# Reading a minibinder's interface with an ArsR-type protein

The binder covers a patch of helices and neighbouring strands, where small polar side chains mix with hydrophobic and charged ones. This surface belongs to a bacterial HTH arsR-type domain-containing protein.

Target: MTRRRPDAILISMKLEKAAKQLEALGNPTRLKVYRTLVRAGHGGMPVGRLQDKIGIAASTLSHHLHRLILTGLVSQERQATTLICRANYEIMHELLGFLADECCADAPAAASGEAAA

Starting binder, 92 residues: SMSLREFMQLAFYVLNTMYAIIAEKASADTVRRLRRIFTNGSDAVASGNADAFERFLRDFRRFLREQGGDDDDDDIDFIDDFLDELRDRRRQ

Here is the predicted structure of the unmutated complex.
């Protein structure tokens, strides 16, 4: 009986996705943008208001948002005359869950002292 | 590597977000002008027309110069980078 999943295709897809998401968050400005949207809640925030909170040029914010959008961490939706930016909470929880999944699964039994009787 | 058409789609998506940022603070007249420019860009992407997309980039750059003055150099440089990359990909 195998102790590990040998299906490299599914594991590789999840790892690749998580790696891209972490790479996108590995910039202080993009992390600030992302956390600002996470704090805004499910309703998100107009992109102009986001720009005011971050304090960067329109071109710079657009570039950073696009990198987050490509990973699924952020979405945007046009509502009338505004563009609403949102954090994707399902994707956030999926990423955090992937990092924590199978915590300590390969560790030796910590209760080796119990067996030493 | 990214194809010419994929580049135009990506560039337009990024610039459309920039347009939304500007439009939230712009007058109605300015928004109407921007909408016309970006309709032309959308049409160029849909048809795969690189000449029309280059004209769109130049039209938006001109708009930025007229509205932002000399001090808005970062946004102009951003457009110039897209123009340079478009021209590079067209030579390939």
């Amino acid at each position: 009986m195998t102790r590990r999943r040998p299906d490299a295709i599914l594991i590789s897809m999840k790892l690749e996705k998580a790696a891209k998401q972490l790479e996108a968050l590995g910039n202080p400005t993009r992390l600030k943008v992302y956390r600002t949207l996470v704090r805004a809640g499910h309703g998100g925030m107009p992109v102009g208001r986001l720009q005011d909170k971050i304090g960067i040029a329109a071109s710079t914010l657009s570039h950073h948002l696009h990198r987050l959008i490509l990973t699924g961490l952020v979405s945007q939706e046009r509502q009338a005359t505004t563009l609403i930016c949102r954090a994707n909470y399902e994707i956030m929880h999926e990423l955090l869950g992937f990092l924590a999944d199978e915590c300590c699964a390969d560790a030796p039994a910590a209760a080796s002292g119990e067996a030493a009787a | 590597s990214m194809s010419l058409r994929e580049f135009m789609q990506l560039a337009f998506y990024v610039l459309n977000t920039m347009y939304a940022i500007i439009a939230e603070k712009a007058s109605a007249d300015t928004v109407r002008r921007l909408r016309r420019i970006f309709t032309n860009g959308s049409d160029a992407v849909a048809s795969g027309n690189a000449d029309a997309f280059e004209r769109f980039l130049r039209d938006f750059r001109r708009f930025l110069r007229e509205q932002g003055g000399d001090d808005d150099d970062d946004d102009i440089d951003f457009i110039d980078d897209f123009l340079d990359e478009l021209r590079d990909r067209r030579r390939q």

Every structure and outcome here is computed, not measured. Each variant is compared with the template, the best design so far. All edits are in the binder, and target residues are marked as such.

## Variant 1

Is predicted binding better after V14I, N16F, E24F and D75N, or not?

Prediction: Not. It's far worse, with no reliable placement of the binder. In the template, E24 on helix 1 hydrogen-bonds to the backbone of target V47 and G48, and D75 on helix 4 to target S59. Phenylalanine cannot make such bonds and asparagine lacks the charge, but no edit is isolated.

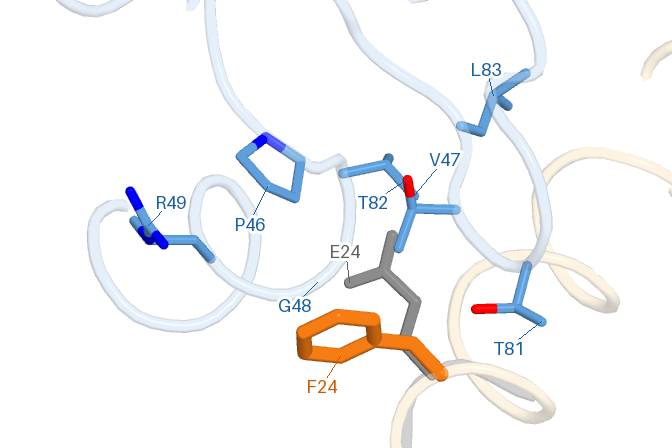
E24F laid onto the earlier pose near target V47 and G48, with the old side chain gray, the new orange and the target blue. Throughout, dashed lines are the polar contacts of just the one model drawn; the discussion ignores those that don't recur across predictions.

## Variant 2

Should the binder bind better with M18N, E24V and F78E?

Prediction: No, far worse, and the pose is uncertain. In the template, M18 and F78 both rest against target S59. Making them polar may strip away useful cover, while valine forfeits E24's hydrogen bonds.

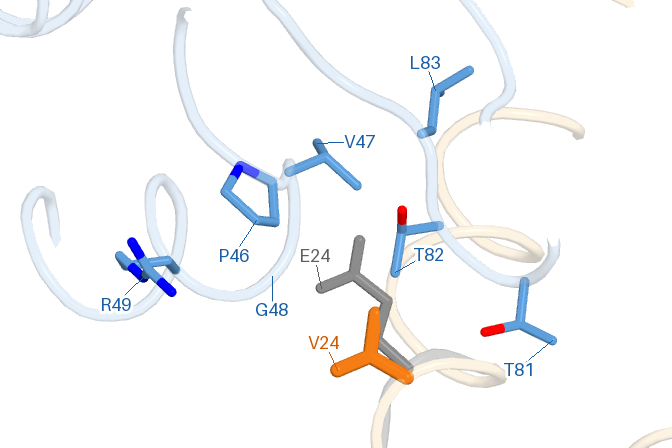
E24V laid onto the earlier pose near target V47 and G48.

## Variant 3

True or false: Y13F, E24I, K25A and F78W would boost predicted affinity.

Prediction: False; it falls sharply, leaving no trustworthy pose. The edits remove the groups that link Y13 to target Q76, E24 to the target backbone, and K25 to target Q51 and D52. Their combined loss may be too much.

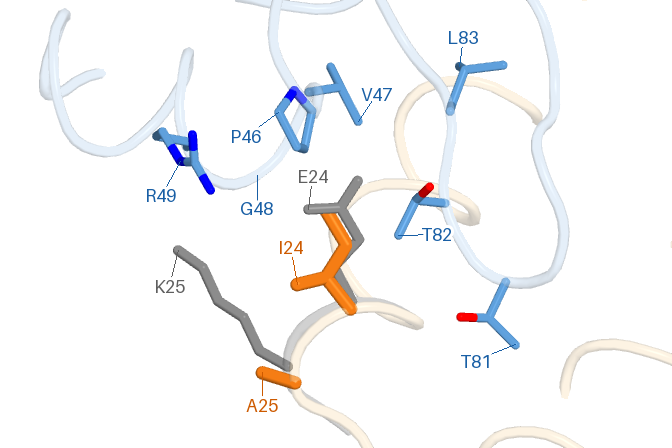
E24I and K25A laid onto the earlier pose near target V47 and G48.

## Variant 4

Tighter or looser modelled binding after T17N, I21V and E24K?

Prediction: Much looser, without a dependable pose. I21 nestles among target V47, Q51, A58 and L61, a hollow that valine may underfill. T17's fit against target S62 and L83 and the charge at 24 also change, so the cause stays open.

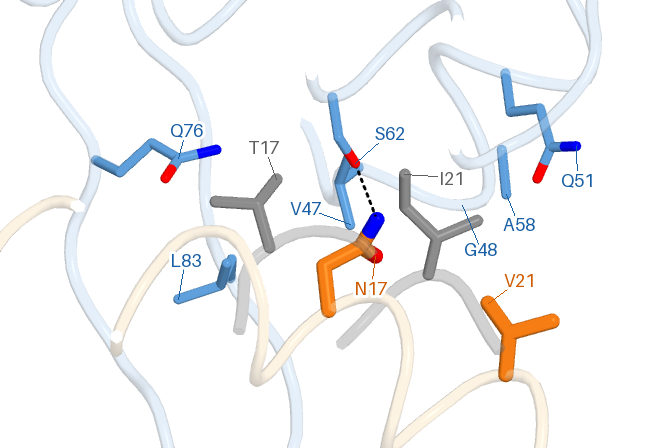
T17N and I21V near target V47, Q51, S62 and Q76.

## Variant 5

Is predicted binding better after D74E, or not?

Prediction: Better, yes. On helix 4, aspartate only grazes target S59, whereas glutamate meets target A57 and hydrogen-bonds to target T60. One extra methylene apparently supplies the reach. Elsewhere, T17 gains a hydrogen bond to target H66, and L10 loses touch with that histidine. This becomes the template.

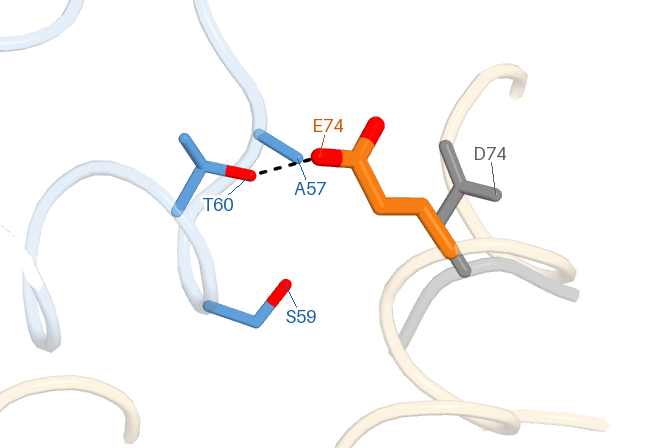
D74E near target A57, S59 and T60.

## Variant 6

Should the binder bind better with T17V, M18Q, I21K and D71R?

Prediction: No, far worse; the binder finds no convincing position. Valine lacks the hydroxyl T17 offers to target H66 and Q76, and lysine brings charge to I21's largely hydrophobic seat. Either could hurt, as could the other edits.

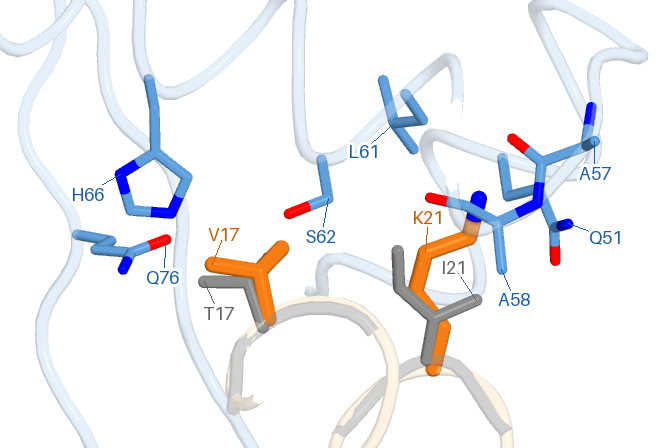
T17V and I21K laid onto the earlier pose near target L61, S62 and Q76.

## Variant 7

True or false: L10E, Y13I and I79V would boost predicted affinity.

Prediction: True, it goes up. On helix 1, E10 hydrogen-bonds to target H66, where leucine had no lasting contact. I13 only brushes that histidine, which tyrosine leaned on, and T17 loses its bond to it. Position 79 stays off the interface. A carboxylate plausibly suits the histidine, though credit is shared. All three edits carry forward.

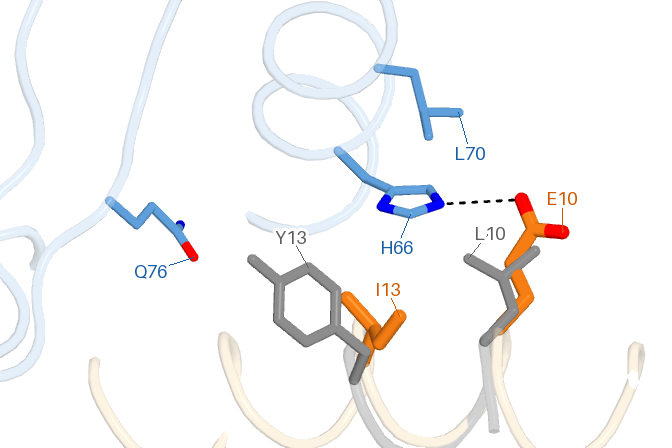
Y13I and L10E near target H66, L70 and Q76.

## Variant 8

Tighter or looser modelled binding after N16Y, E24S, S42E and D43R?

Prediction: Tighter. N16 hardly reaches target R78, but Y16 lies against it and hydrogen-bonds, while E42 on helix 2 adds a salt bridge. A ring and an acid both complement arginine, which may explain the gain. R43 makes no lasting contact.

S24 gives up glutamate's bonds to the target backbone, and K25 now bonds to the backbone of target G48. So E24 is dispensable in this setting. All four edits enter the template.

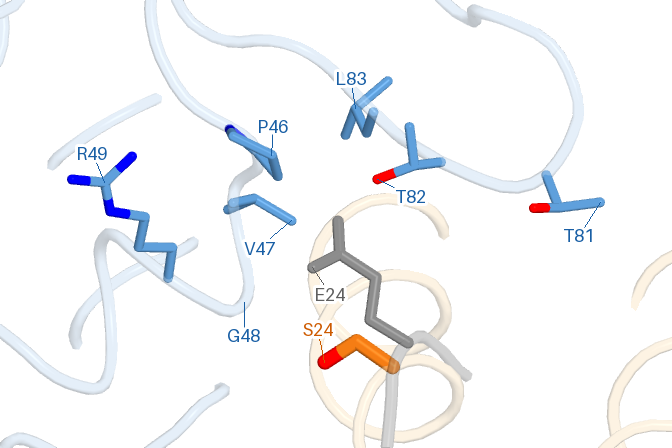
E24S near target P46, V47 and G48.

## Variant 9

Is predicted binding better after Y16E, I21H and D71M, or not?

Prediction: Not. It's far worse, and no pose is credible. The ring against target R78 disappears, a polar histidine takes I21's seat, and D71 is replaced beside target A57. Their shares cannot be separated.

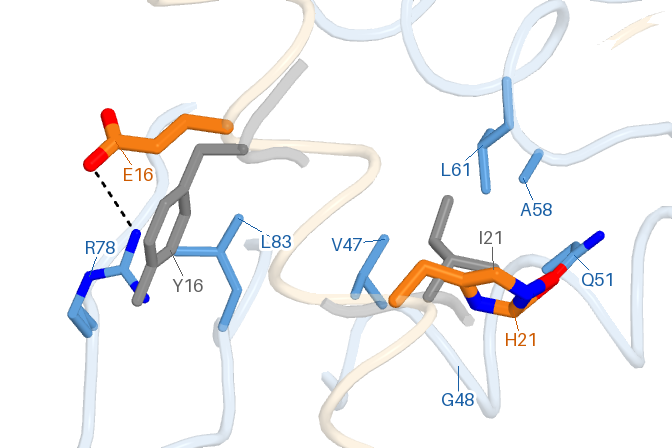
I21H and Y16E near target V47, L61 and R78.

## Variant 10

Should the binder bind better with F12I, Y16F, E42L and E74G?

Prediction: No, far worse, with the pose unresolved. F12 has no lasting target contact, but the other edits delete the hydroxyl and carboxylate facing target R78 and the side chain reaching target T60. Those polar losses are the likeliest cause.

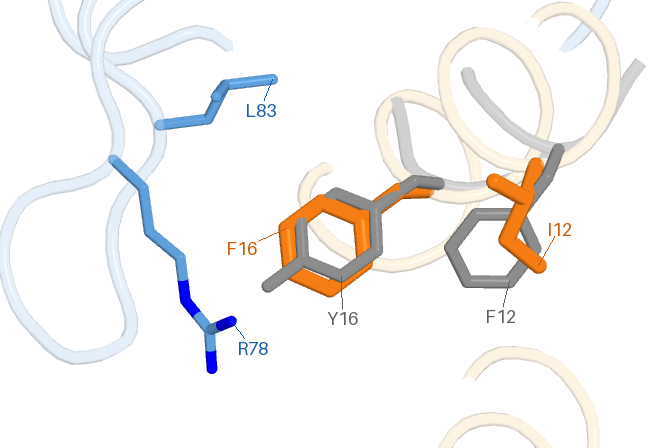
Y16F and F12I near target R78 and L83.

## Variant 11

True or false: K25Y would boost predicted affinity.

Prediction: False; it goes down. Lysine, on helix 1, hydrogen-bonds to target Q51 and the backbone of target G48, and forms a salt bridge with target D52. Tyrosine merely skims Q51, and D71 loses contact with target A57. This lone edit suggests that the site favors a flexible, positive side chain.

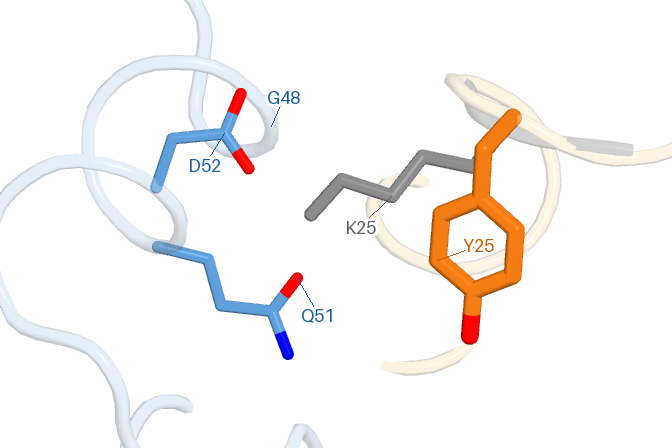
K25Y near target G48, Q51 and D52.

## Variant 12

Tighter or looser modelled binding after M18F, E74Q and D75T?

Prediction: Much looser. F18 spreads from target S59 onto A58 and S62, yet Q74 trades target T60 for S59, and T75 loses aspartate's hydrogen bonds to that serine. Broader contact seemingly cannot offset losing the helix 4 acids.

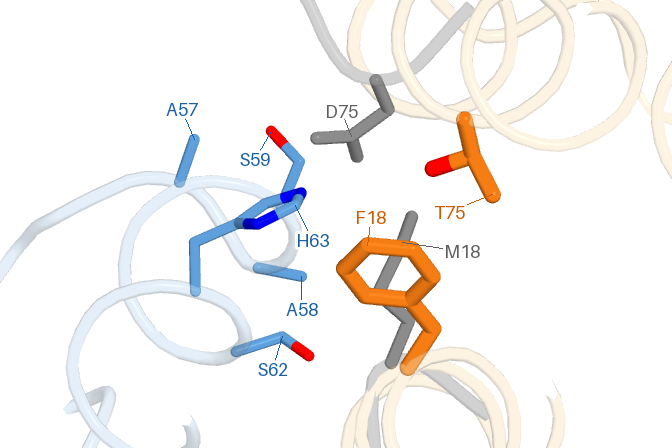
M18F and D75T near target A58, S59 and S62.

## Variant 13

Is predicted binding better after N40D, or not?

Prediction: Not better; essentially unchanged. Neither residue holds a contact with the target from this spot on helix 2, so the new charge probably lacks a partner. The template keeps N40.

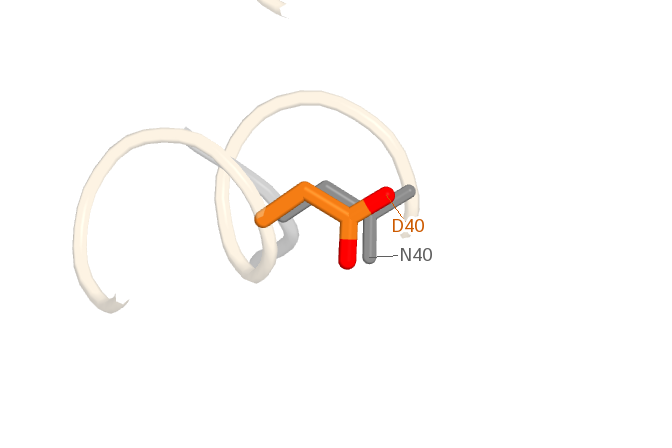
N40D, with no target residue close enough to draw.

## Variant 14

Should the binder bind better with I13A, Y16L and I22S?

Prediction: No, far worse. L16 scarcely reaches target R78, E42's salt bridge to it vanishes, and K25 loses its bond to target G48. Tyrosine may help hold the arginine in place for E42, though trimming the peripheral I13 and I22 could also contribute.

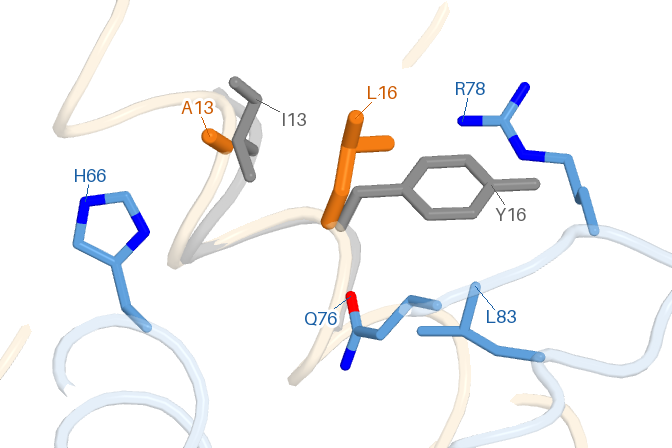
Y16L and I13A near target H66 and R78.

## Variant 15

True or false: T17N, A20M and F78S would boost predicted affinity.

Prediction: False; it stays about level. N17 keeps the hydrogen bond to target Q76 but leaves target L83, while M20 covers both L83 and target T82. S78 swaps the ring's contacts for a hydrogen bond to target H63. Gains and losses may cancel, so T17N need not explain variant 4. The template stands.

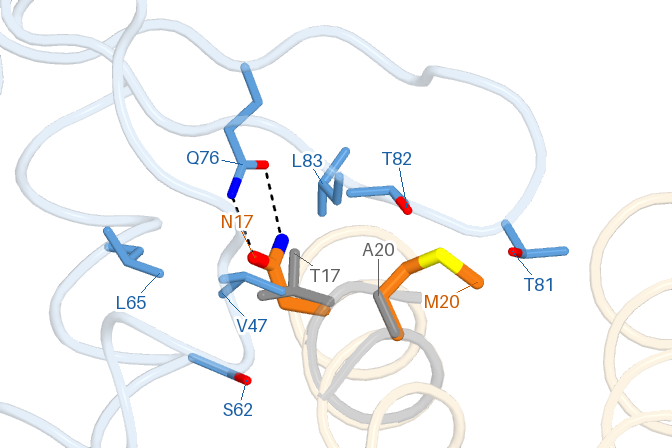
T17N and A20M near target S62, Q76, T82 and L83.

## Variant 16

Tighter or looser modelled binding after E42A, D71S and D75Q?

Prediction: Much looser. A42 loses the salt bridge with target R78, S71 lets go of target A57, and Q75 cannot reproduce aspartate's hydrogen bonds to target S59. The acids appear to matter, at least collectively.

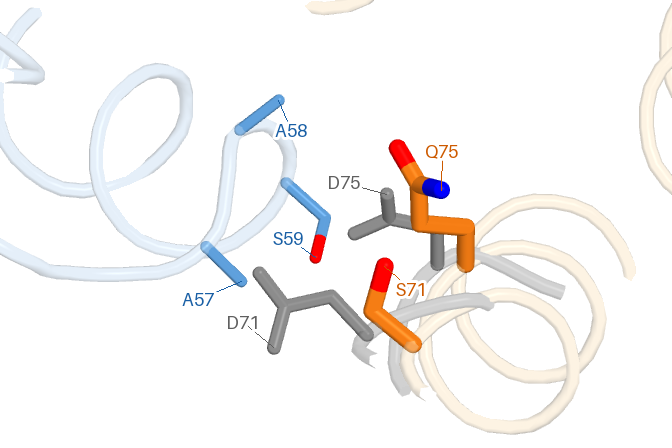
D75Q and D71S near target A57, A58 and S59.

## Variant 17

Is predicted binding better after V14I, or not?

Prediction: Not better; about the same. Like valine, isoleucine sits against target S62 and H66 and hydrogen-bonds to S62 through its backbone. The extra carbon seems tolerated, making it an unlikely sole cause of variant 1's drop. V14 stays.

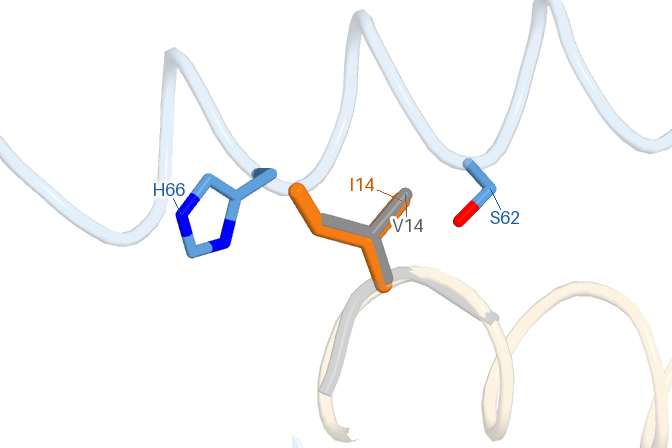
V14I near target S62 and H66.

## Variant 18

Should the binder bind better with I13V?

Prediction: No, about the same. Both side chains only graze target H66, so shortening this edge position probably sacrifices little. I13 stays.

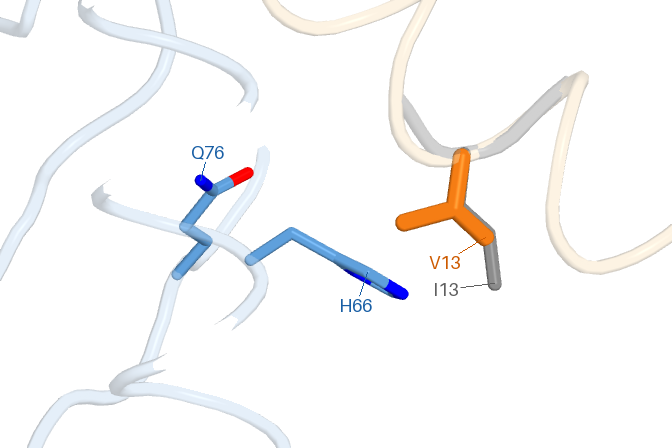
I13V near target H66 and Q76.

## What this target wants

The best design is variant 8, with a confidently modelled interface and far better predicted binding than the start. It carries L10E, Y13I, N16Y, E24S, S42E, D43R, D74E and I79V.

Final binder: SMSLREFMQEAFIVLYTMYAIIASKASADTVRRLRRIFTNGERAVASGNADAFERFLRDFRRFLREQGGDDDDEDIDFVDDFLDELRDRRRQ

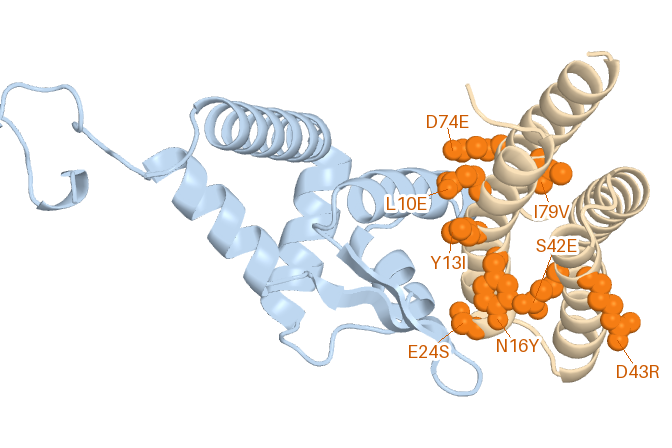
The final complex, target pale blue and binder pale orange, with side chains that differ from the start as orange spheres.

The predictions favor a central strip on helix 1: a branched hydrophobic residue at 14 against target S62 and H66, a hydrogen-bonding one at 17 for target Q76, methionine at 18 over target S59, and isoleucine at 21 beside target V47 and L61.

Around it, they favor matched polar partners: K25 for target Q51 and D52, Y16 and E42 for target R78, E10 for target H66, the long E74 for target T60, and D75 for target S59, with D71 beside target A57. Only the preferences at 25 and 74 rest on single edits.

They disfavor tyrosine at 25 and combinations that remove the helix 4 acids, strip target R78 of its partners, or make position 21 smaller or polar. Small changes at 13, 14 and 40 make little predicted difference.